A lone glutamate stood on a helix beside a largely hydrophobic patch of the target, a GNAT-family acetyltransferase from Methanobrevibacter. The starting binder was a nanobody modelled against this surface.

Target sequence: METILTNEKDERFIELSNELNNEYYSNIGEDSLKYLDYNTLEDPHVVLLVLNWGNPIACASYRIFDEQSVEIRRVYVKKRYRNKKIAYKLVKALEKLAMENNFKYSIIETGSENMAAINLYKKLGYEKIDNFGFFKDDDACICMRKEFKTLIF

Starting nanobody: QVQLQESGGGLVQPGGSLRLSCAASGDFNSNSTVGWYRQAPGHQRELVAVKGRFGPPTYTESVKGRFTISRDNARKMVYLQMNSLKPEDTAVYYCNALVATFKGLDVEYYNYWGQGTQVTVSS

Co-folded model of the target and the binder:
């Protein structure tokens, strides 16, 4: 497996992001449309792609949420490659990249029914917070946040 | 691997200006943190300026307002514009890049250094 550090304009990432959208639609149907593409890829993203024999199999990204925070987005692993800790390791790597760029917090949002995502982020040390922005007052979504720990010497 | 090569050093009078350039090659990317350090004889190497991909650059106190770091990611270039030079700015200036490298799914950071370029500000 090879990991590539790229950006939001990489067509392999866009293709995986579209697969994620299609899976979302397959799981919850038209209810997914109200969340529509507020996952726009127009703003700068730090993107990780995983290639297996040159084929894109997983991605994860972050964008700037605010002066101190990044938002992790578009975490996707193709079905046949799941349960191999790929998503966990990609998010860990994004956190390291964000810490190197002096961000202090990482934020995510996911569907309240998405137990796999919720459990993943709990294992990564994320805690539930009040919904924000677009997701304010949306009971179908859960928002979570992690504070990056300062290294103790 | 990343290779860094500085240019633009030289002899200048107090109050003058110089622009240092650093050409990067190899696995350099836009997510690297870049910087300039300097070392005067008898002193430890000290930070001058650093710039990540996002956010404002950071400068050591003695150069604030006089020096400006910039980068051109498309050309893989890093610059230091030095204005209002003083004799105490005399040093060898080093380009630095802190580069993320992946081994499988794990990320590690490596520092790369140029060979340095001499800046001499005559009194």
């Amino acid at each position: 497996m090879e990991t590539i550090l790229t950006n939001e304009k990489d067509e392999r990432f866009i293709e995986l992001s579209n697969e994620l959208n299609n899976e979302y639609y397959s799981n919850i149907g038209e209810d997914s449309l109200k969340y529509l593409d507020y996952n726009t890829l127009e703003d700068p993203h730090v993107v990780l792609l995983v290639l297996n024999w040159g084929n894109p199999i997983a991605c994860a990204s972050y964008r700037i949420f605010d002066e101190q925070s990044v938002e992790i987005r578009r975490v996707y692993v193709k079905k046949r490659y799941r349960n191999k800790k790929i998503a966990y390791k990609l998010v860990k790597a994004l956190e390291k990249l964000a810490m190197e760029n002096n961000f202090k917090y990482s934020i995510i949002e996911t569907g309240s029914e998405n137990m796999a995502a919720i459990n993943l982020y709990k294992k990564l040390g994320y805690e539930k917070i009040d919904n924000f922005g677009f997701f304010k007052d949306d009971d179908a979504c859960i928002c979570m946040r992690k504070e990056f720990k300062t290294l103790i010497f | 691997q990343v290779q860094l090569q500085e240019s633009g050093g030289g002899l200048v009078q107090p109050g003058g200006s110089l622009r240092l350039s650093c050409a990067a090659s190899g696995d350099f990317n836009s997510n690297s943190t870049v910087g300039w350090y300097r070392q005067a004889p008898g002193h430890q190497r000290e930070l001058v300026a650093v710039k990540g991909r996002f956010g404002p650059p950071t400068y050591t106190e003695s150069v604030k307002g006089r020096f400006t770091i910039s980068r051109d990611n498309a050309r893989k270039m890093v610059y230091l514009q030095m204005n209002s030079l003083k004799p105490e700015d005399t040093a060898v200036y080093y380009c630095n890049a802190l580069v993320a490298t992946f081994k499988g799914l794990d990320v590690e950071y490596y520092n790369y250094w140029g060979q340095g370029t001499q800046v001499t500000v005559s009194s």

All structures, and every verdict of stronger, weaker or unchanged binding, came from computation rather than measurement. Residues were numbered sequentially along each chain, not by an antibody scheme.

The first candidate was F102S, in CDR3, where the binder's Phe102 rested against Thr3, Leu48 and Ala93 of the target. Predicted binding was far weaker, and the serine variant could not be placed reliably. The starting interface apparently depended on this ring to span the target's strands and helix.

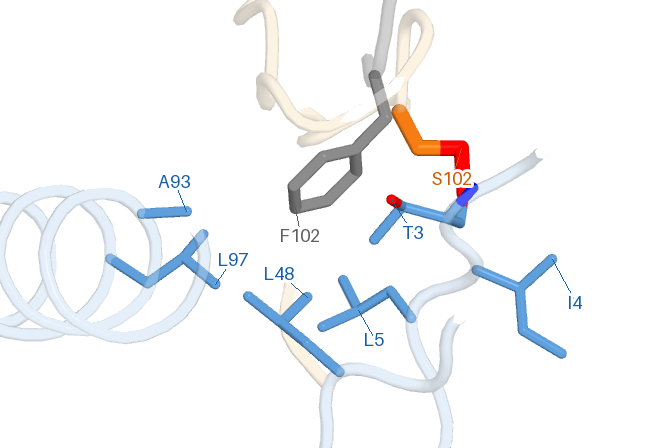
F102S, with the old side chain in gray, the new one in orange, and target residues including Thr3, Leu48 and Ala93 in blue. Only one of the repeated predictions is pictured each time, with dashes for its possible hydrogen bonds; the text follows the consensus of the predictions, so the two can differ.

F102H exchanged the same ring, beside target Leu48 and Ala93, for an imidazole. This too was a large predicted loss, with no dependable binding mode. Histidine, though aromatic, was probably too polar to stand in for phenylalanine here.

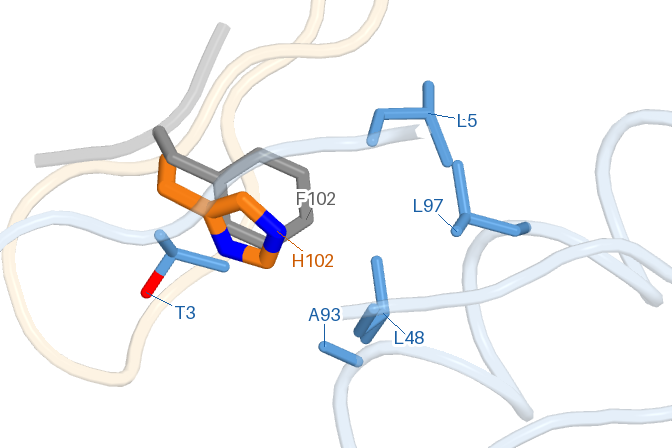
F102H laid onto the earlier pose, beside target Thr3, Leu48 and Ala93.

In CDR2, F54R replaced a ring that lay against target Val46, Ile64 and Phe103. Predicted affinity was much lower. No trustworthy complex emerged, plausibly because a charged side chain was costly to bury among those nonpolar residues.

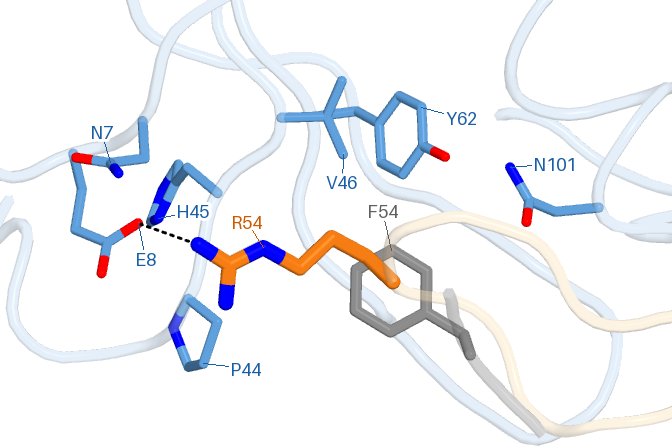
F54R near target Pro44, His45, Val46, Tyr62 and Asn101.

R53P altered the neighbouring binder residue, Arg53, whose backbone hydrogen-bonded to target Asn101. The mutation was predicted to be deleterious. Proline still touched Asn101 but lost the bond, while binder Phe54 came away from target Phe103 and binder Phe102 from target Ala93. Proline's rigid backbone and lack of an amide hydrogen may have disturbed how the loops sat.

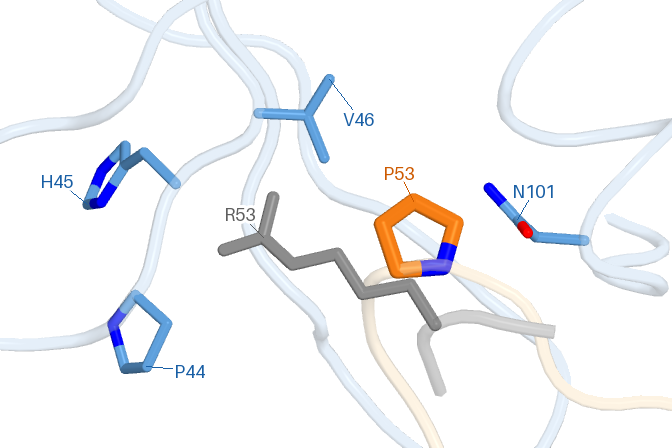
R53P with target Pro44, His45, Val46 and Asn101.

Y109F removed the hydroxyl from Tyr109 in CDR3, which leaned on the target's helical glutamate, Glu100. Predicted binding was stronger, and this candidate became the running best. Phe109 kept that contact and also reached target Lys96 and Leu97. Without its polar tip, the ring probably settled more easily against the leucine and the lysine's hydrocarbon stem.

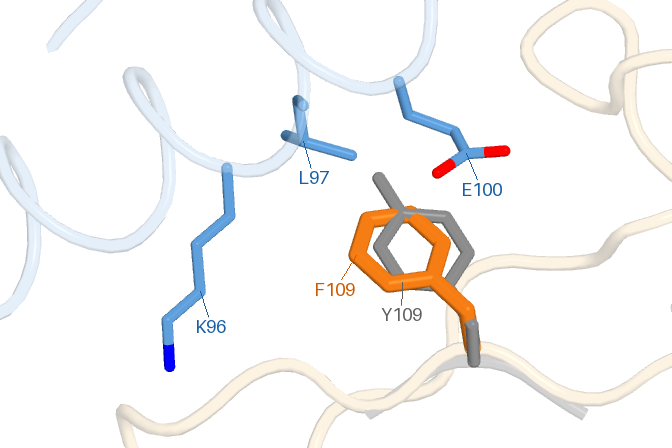
Y109F against target Lys96, Leu97 and Glu100.

On that background, F102W enlarged the CDR3 ring that met target Thr3, Leu48 and Ala93. The result was a large predicted loss. The variant's placement was uncertain, so crowding by the bulkier indole was only a possible explanation.

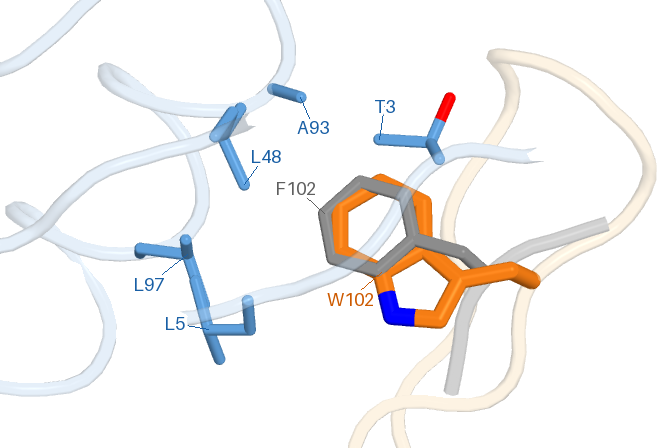
F102W among target Thr3, Leu5, Leu48, Ala93 and Leu97.

A100P changed a CDR3 alanine that only grazed target Leu5 and Leu97. Predicted affinity was higher, and the mutation joined Y109F in the running best. Pro100 sat against both leucines. Its ring likely filled spare hydrophobic space and may also have steadied the loop.

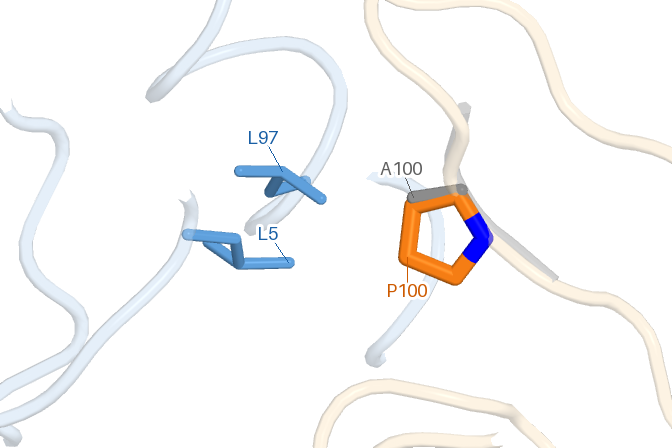
A100P beside target Leu5 and Leu97.

G52R put a long, positively charged side chain on CDR2's Gly52, which had scarcely reached target Asn101. It was predicted to be beneficial and was carried forward with Y109F/A100P. Arg52 formed a salt bridge with target Glu100, hydrogen-bonded to that residue's backbone, and lay along target Asn101 and Asn102. The gain probably came from engaging the polar end of the helix, largely beyond glycine's reach.

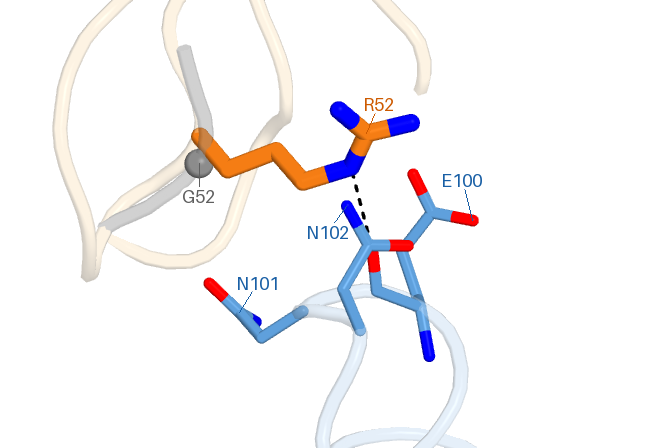
G52R with target Glu100, Asn101 and Asn102.

F54I substituted a branched aliphatic side chain for binder Phe54, which by then contacted target Val46, Tyr62, Ile64 and Phe103 and made a backbone hydrogen bond to Asn101. Predicted binding was weaker. Ile54 picked up target Pro44, His45 and Arg63 but gave up Phe103 and the bond. Binder Arg52 also lost its polar links to target Glu100. The nanobody seemed to have shifted, and new hydrogen bonds from CDR1 evidently did not compensate.

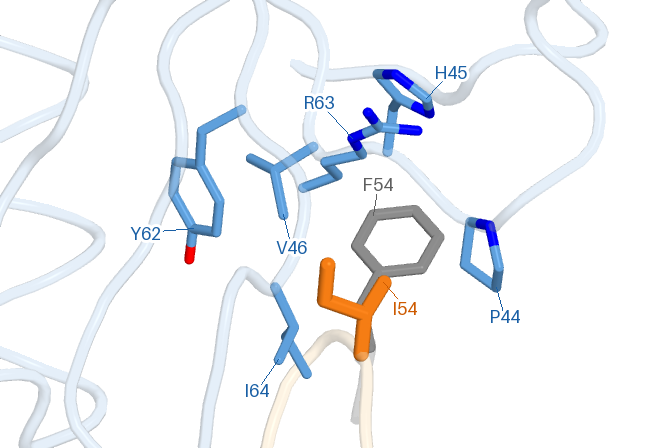
F54I, with the old binder laid onto the new pose, near target Pro44, Val46, Tyr62 and Ile64.

D106L made a hydrophobic residue of CDR3's Asp106, which only brushed target Lys89. Predicted affinity was far lower. Leu106 ended up in marginal contact with target Asn101, suggesting a repositioned binder. The Arg52 salt bridge disappeared, as did the contacts of binder Phe54 with target Tyr62 and binder Pro100 with target Leu5. The aspartate's own slight contact did not explain so large an effect.

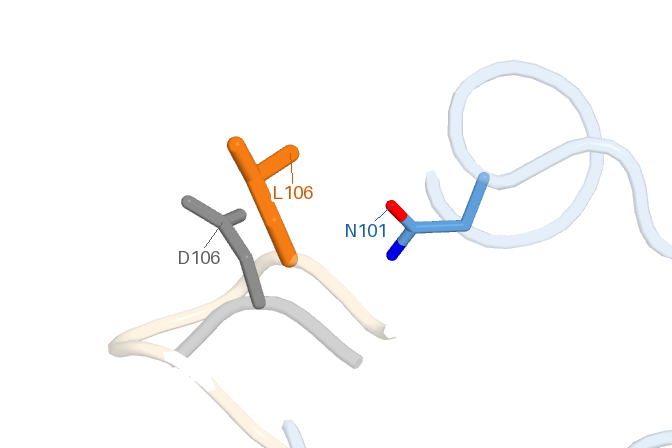
D106L, with the old binder laid onto the new pose, near target Asn101.

V107Y introduced an aromatic ring where CDR3's Val107 met Ala93 and Lys96 on the target helix. It was predicted to be strongly deleterious. Tyr107 kept both partners and added target Leu97, and binder Asp106 gained a salt bridge to target Lys89, although binder Phe109 lost target Lys96. The tyrosine may have crowded Phe109, but the contacts hardly accounted for the size of the loss.

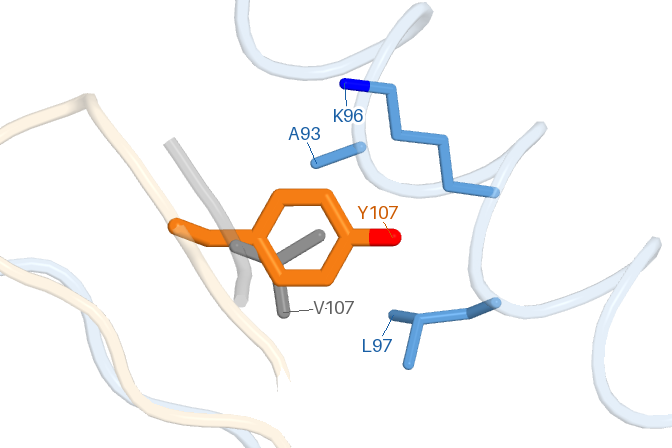
V107Y against target Ala93, Lys96 and Leu97.

In CDR1, N31H replaced an asparagine lying against target Leu5. Predicted binding was essentially unchanged, and the running best kept Asn31. His31 touched target Val46 as well as Leu5, an addition that apparently mattered little.

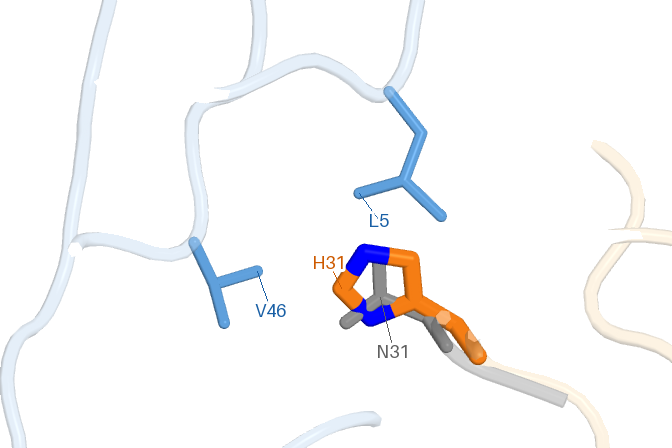
N31H beside target Leu5 and Val46.

F109V shortened the binder side chain that spanned target Lys96, Leu97 and Glu100. A predicted loss followed. Val109 reached only Glu100, and that glutamate lost its hydrogen bond from binder Thr33, its salt bridge with Arg52 and its contact with Leu98. Binder Val107 gained a backbone hydrogen bond to target Lys96, but valine at position 109 seemed too small to cover the helix.

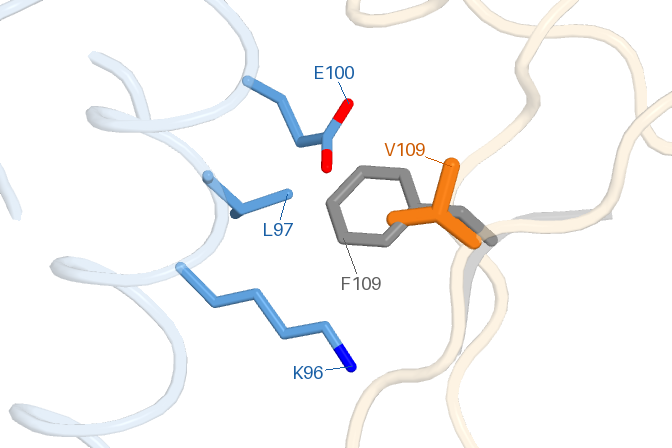
F109V with target Lys96, Leu97 and Glu100.

G104P constrained CDR3 at Gly104, whose backbone hydrogen-bonded to Thr3 on a target strand. Predicted affinity was lower. Pro104 merely skimmed target Met1 and Thr3, while binder Leu105 took over the bond. Binder Phe102 traded target Thr3 for Leu97, binder Pro100 left target Leu5, and the Arg52 salt bridge broke. Proline probably could not reproduce glycine's backbone geometry against the strand.

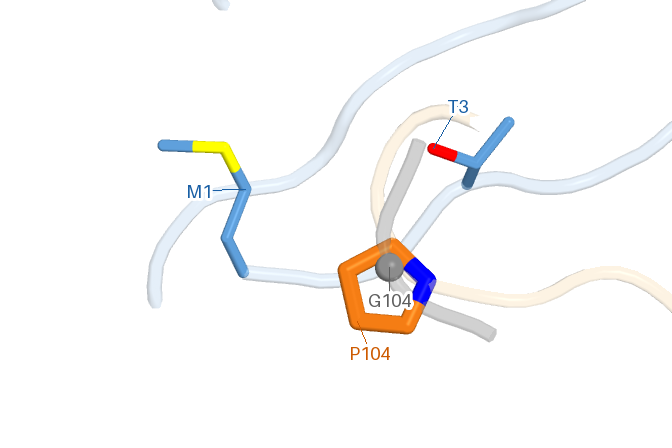
G104P near target Met1 and Thr3.

F109I placed isoleucine where the binder's ring covered target Lys96, Leu97 and Glu100. Predicted binding was weaker. Ile109 held Lys96 and Glu100 but missed Leu97. As with valine, binder Val107 gained a backbone bond, while Arg52's salt bridge and Leu98's contact with target Glu100 were lost. Hydrophobicity alone seemed insufficient without the ring's reach.

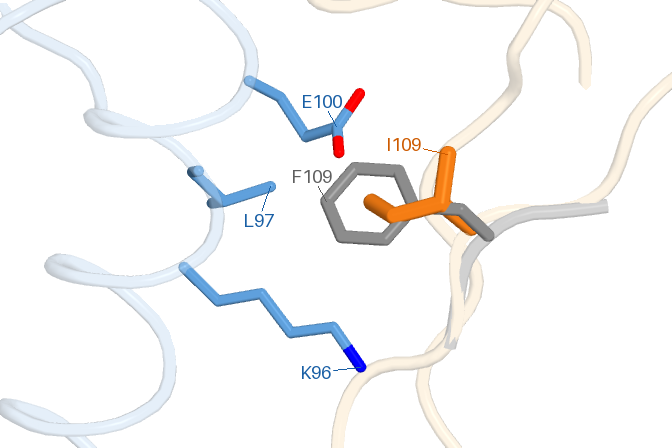
F109I with target Lys96, Leu97 and Glu100.

R52K swapped one cation for another at the CDR2 position that bonded to target Glu100 and touched Asn101 and Asn102. It was predicted to be neutral, so arginine stayed. Lys52 reproduced the salt bridge and the hydrogen bond, although binder Leu98 lost contact with Glu100. A long, positive side chain appeared to matter more than the particular charged group.

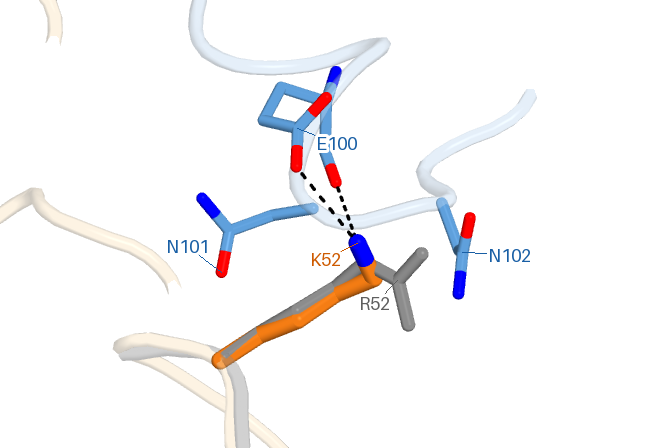
R52K with target Glu100, Asn101 and Asn102.

F102S was then made in the running best, where binder Phe102 contacted target Thr3, Leu5, Leu48 and Ala93. Predicted affinity was about the same, in contrast to the large loss in the starting design, and the mutation was not kept. Ser102 touched only Thr3. Binder Asp106 gained a salt bridge to target Lys96, and binder Val107 moved from that lysine to target Leu97. The accumulated mutations may together have anchored the nanobody well enough to spare the ring.

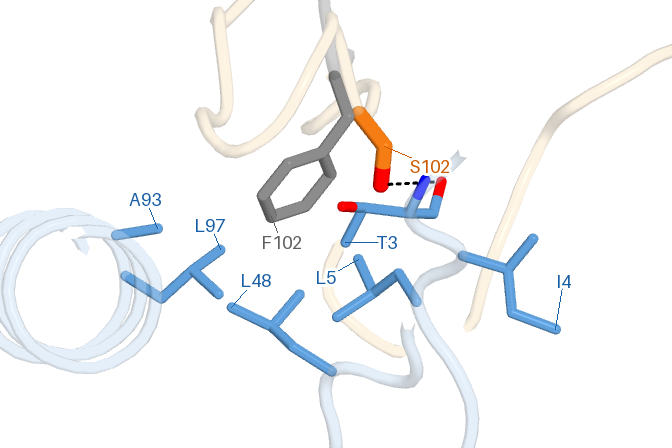
F102S near target Thr3, Leu5, Leu48 and Ala93.

The best design overall was G52R/A100P/Y109F, with a confidently modelled interface and far stronger predicted binding than the start.

Final nanobody: QVQLQESGGGLVQPGGSLRLSCAASGDFNSNSTVGWYRQAPGHQRELVAVKRRFGPPTYTESVKGRFTISRDNARKMVYLQMNSLKPEDTAVYYCNALVPTFKGLDVEFYNYWGQGTQVTVSS

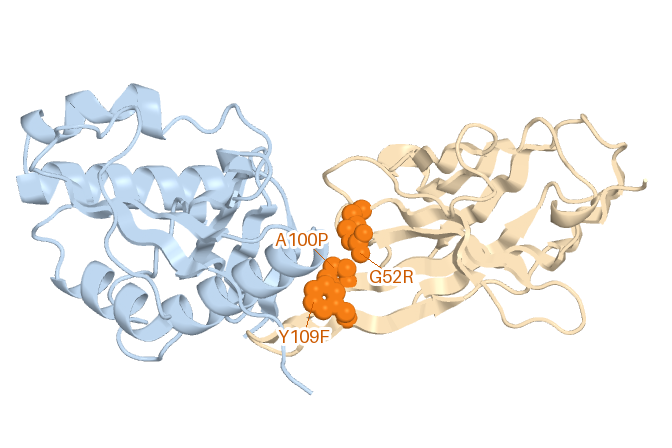
The final complex, with the target in pale blue, the binder in pale orange and the G52R/A100P/Y109F side chains as orange spheres.

The predictions favored a binder that covered the target's hydrophobic strand and helix surface while pairing a positive charge with its Glu100. In CDR2, that meant arginine or lysine at 52, a backbone able to hydrogen-bond at 53, and phenylalanine at 54 against target Val46, Ile64 and Phe103. In CDR3, it meant proline at 100 against target Leu5 and Leu97, glycine at 104, aspartate at 106, a compact valine at 107 and phenylalanine at 109 along the helix. Binder Phe102 was critical at the start but could give way to serine in the improved design, and position 31 accepted asparagine or histidine.

The predictions disfavored proline at binder positions 53 and 104, arginine or isoleucine at 54, leucine at 106, and smaller aliphatic residues at 109. They also argued against extra bulk at 102 or 107 and, at least in the starting design, histidine at 102.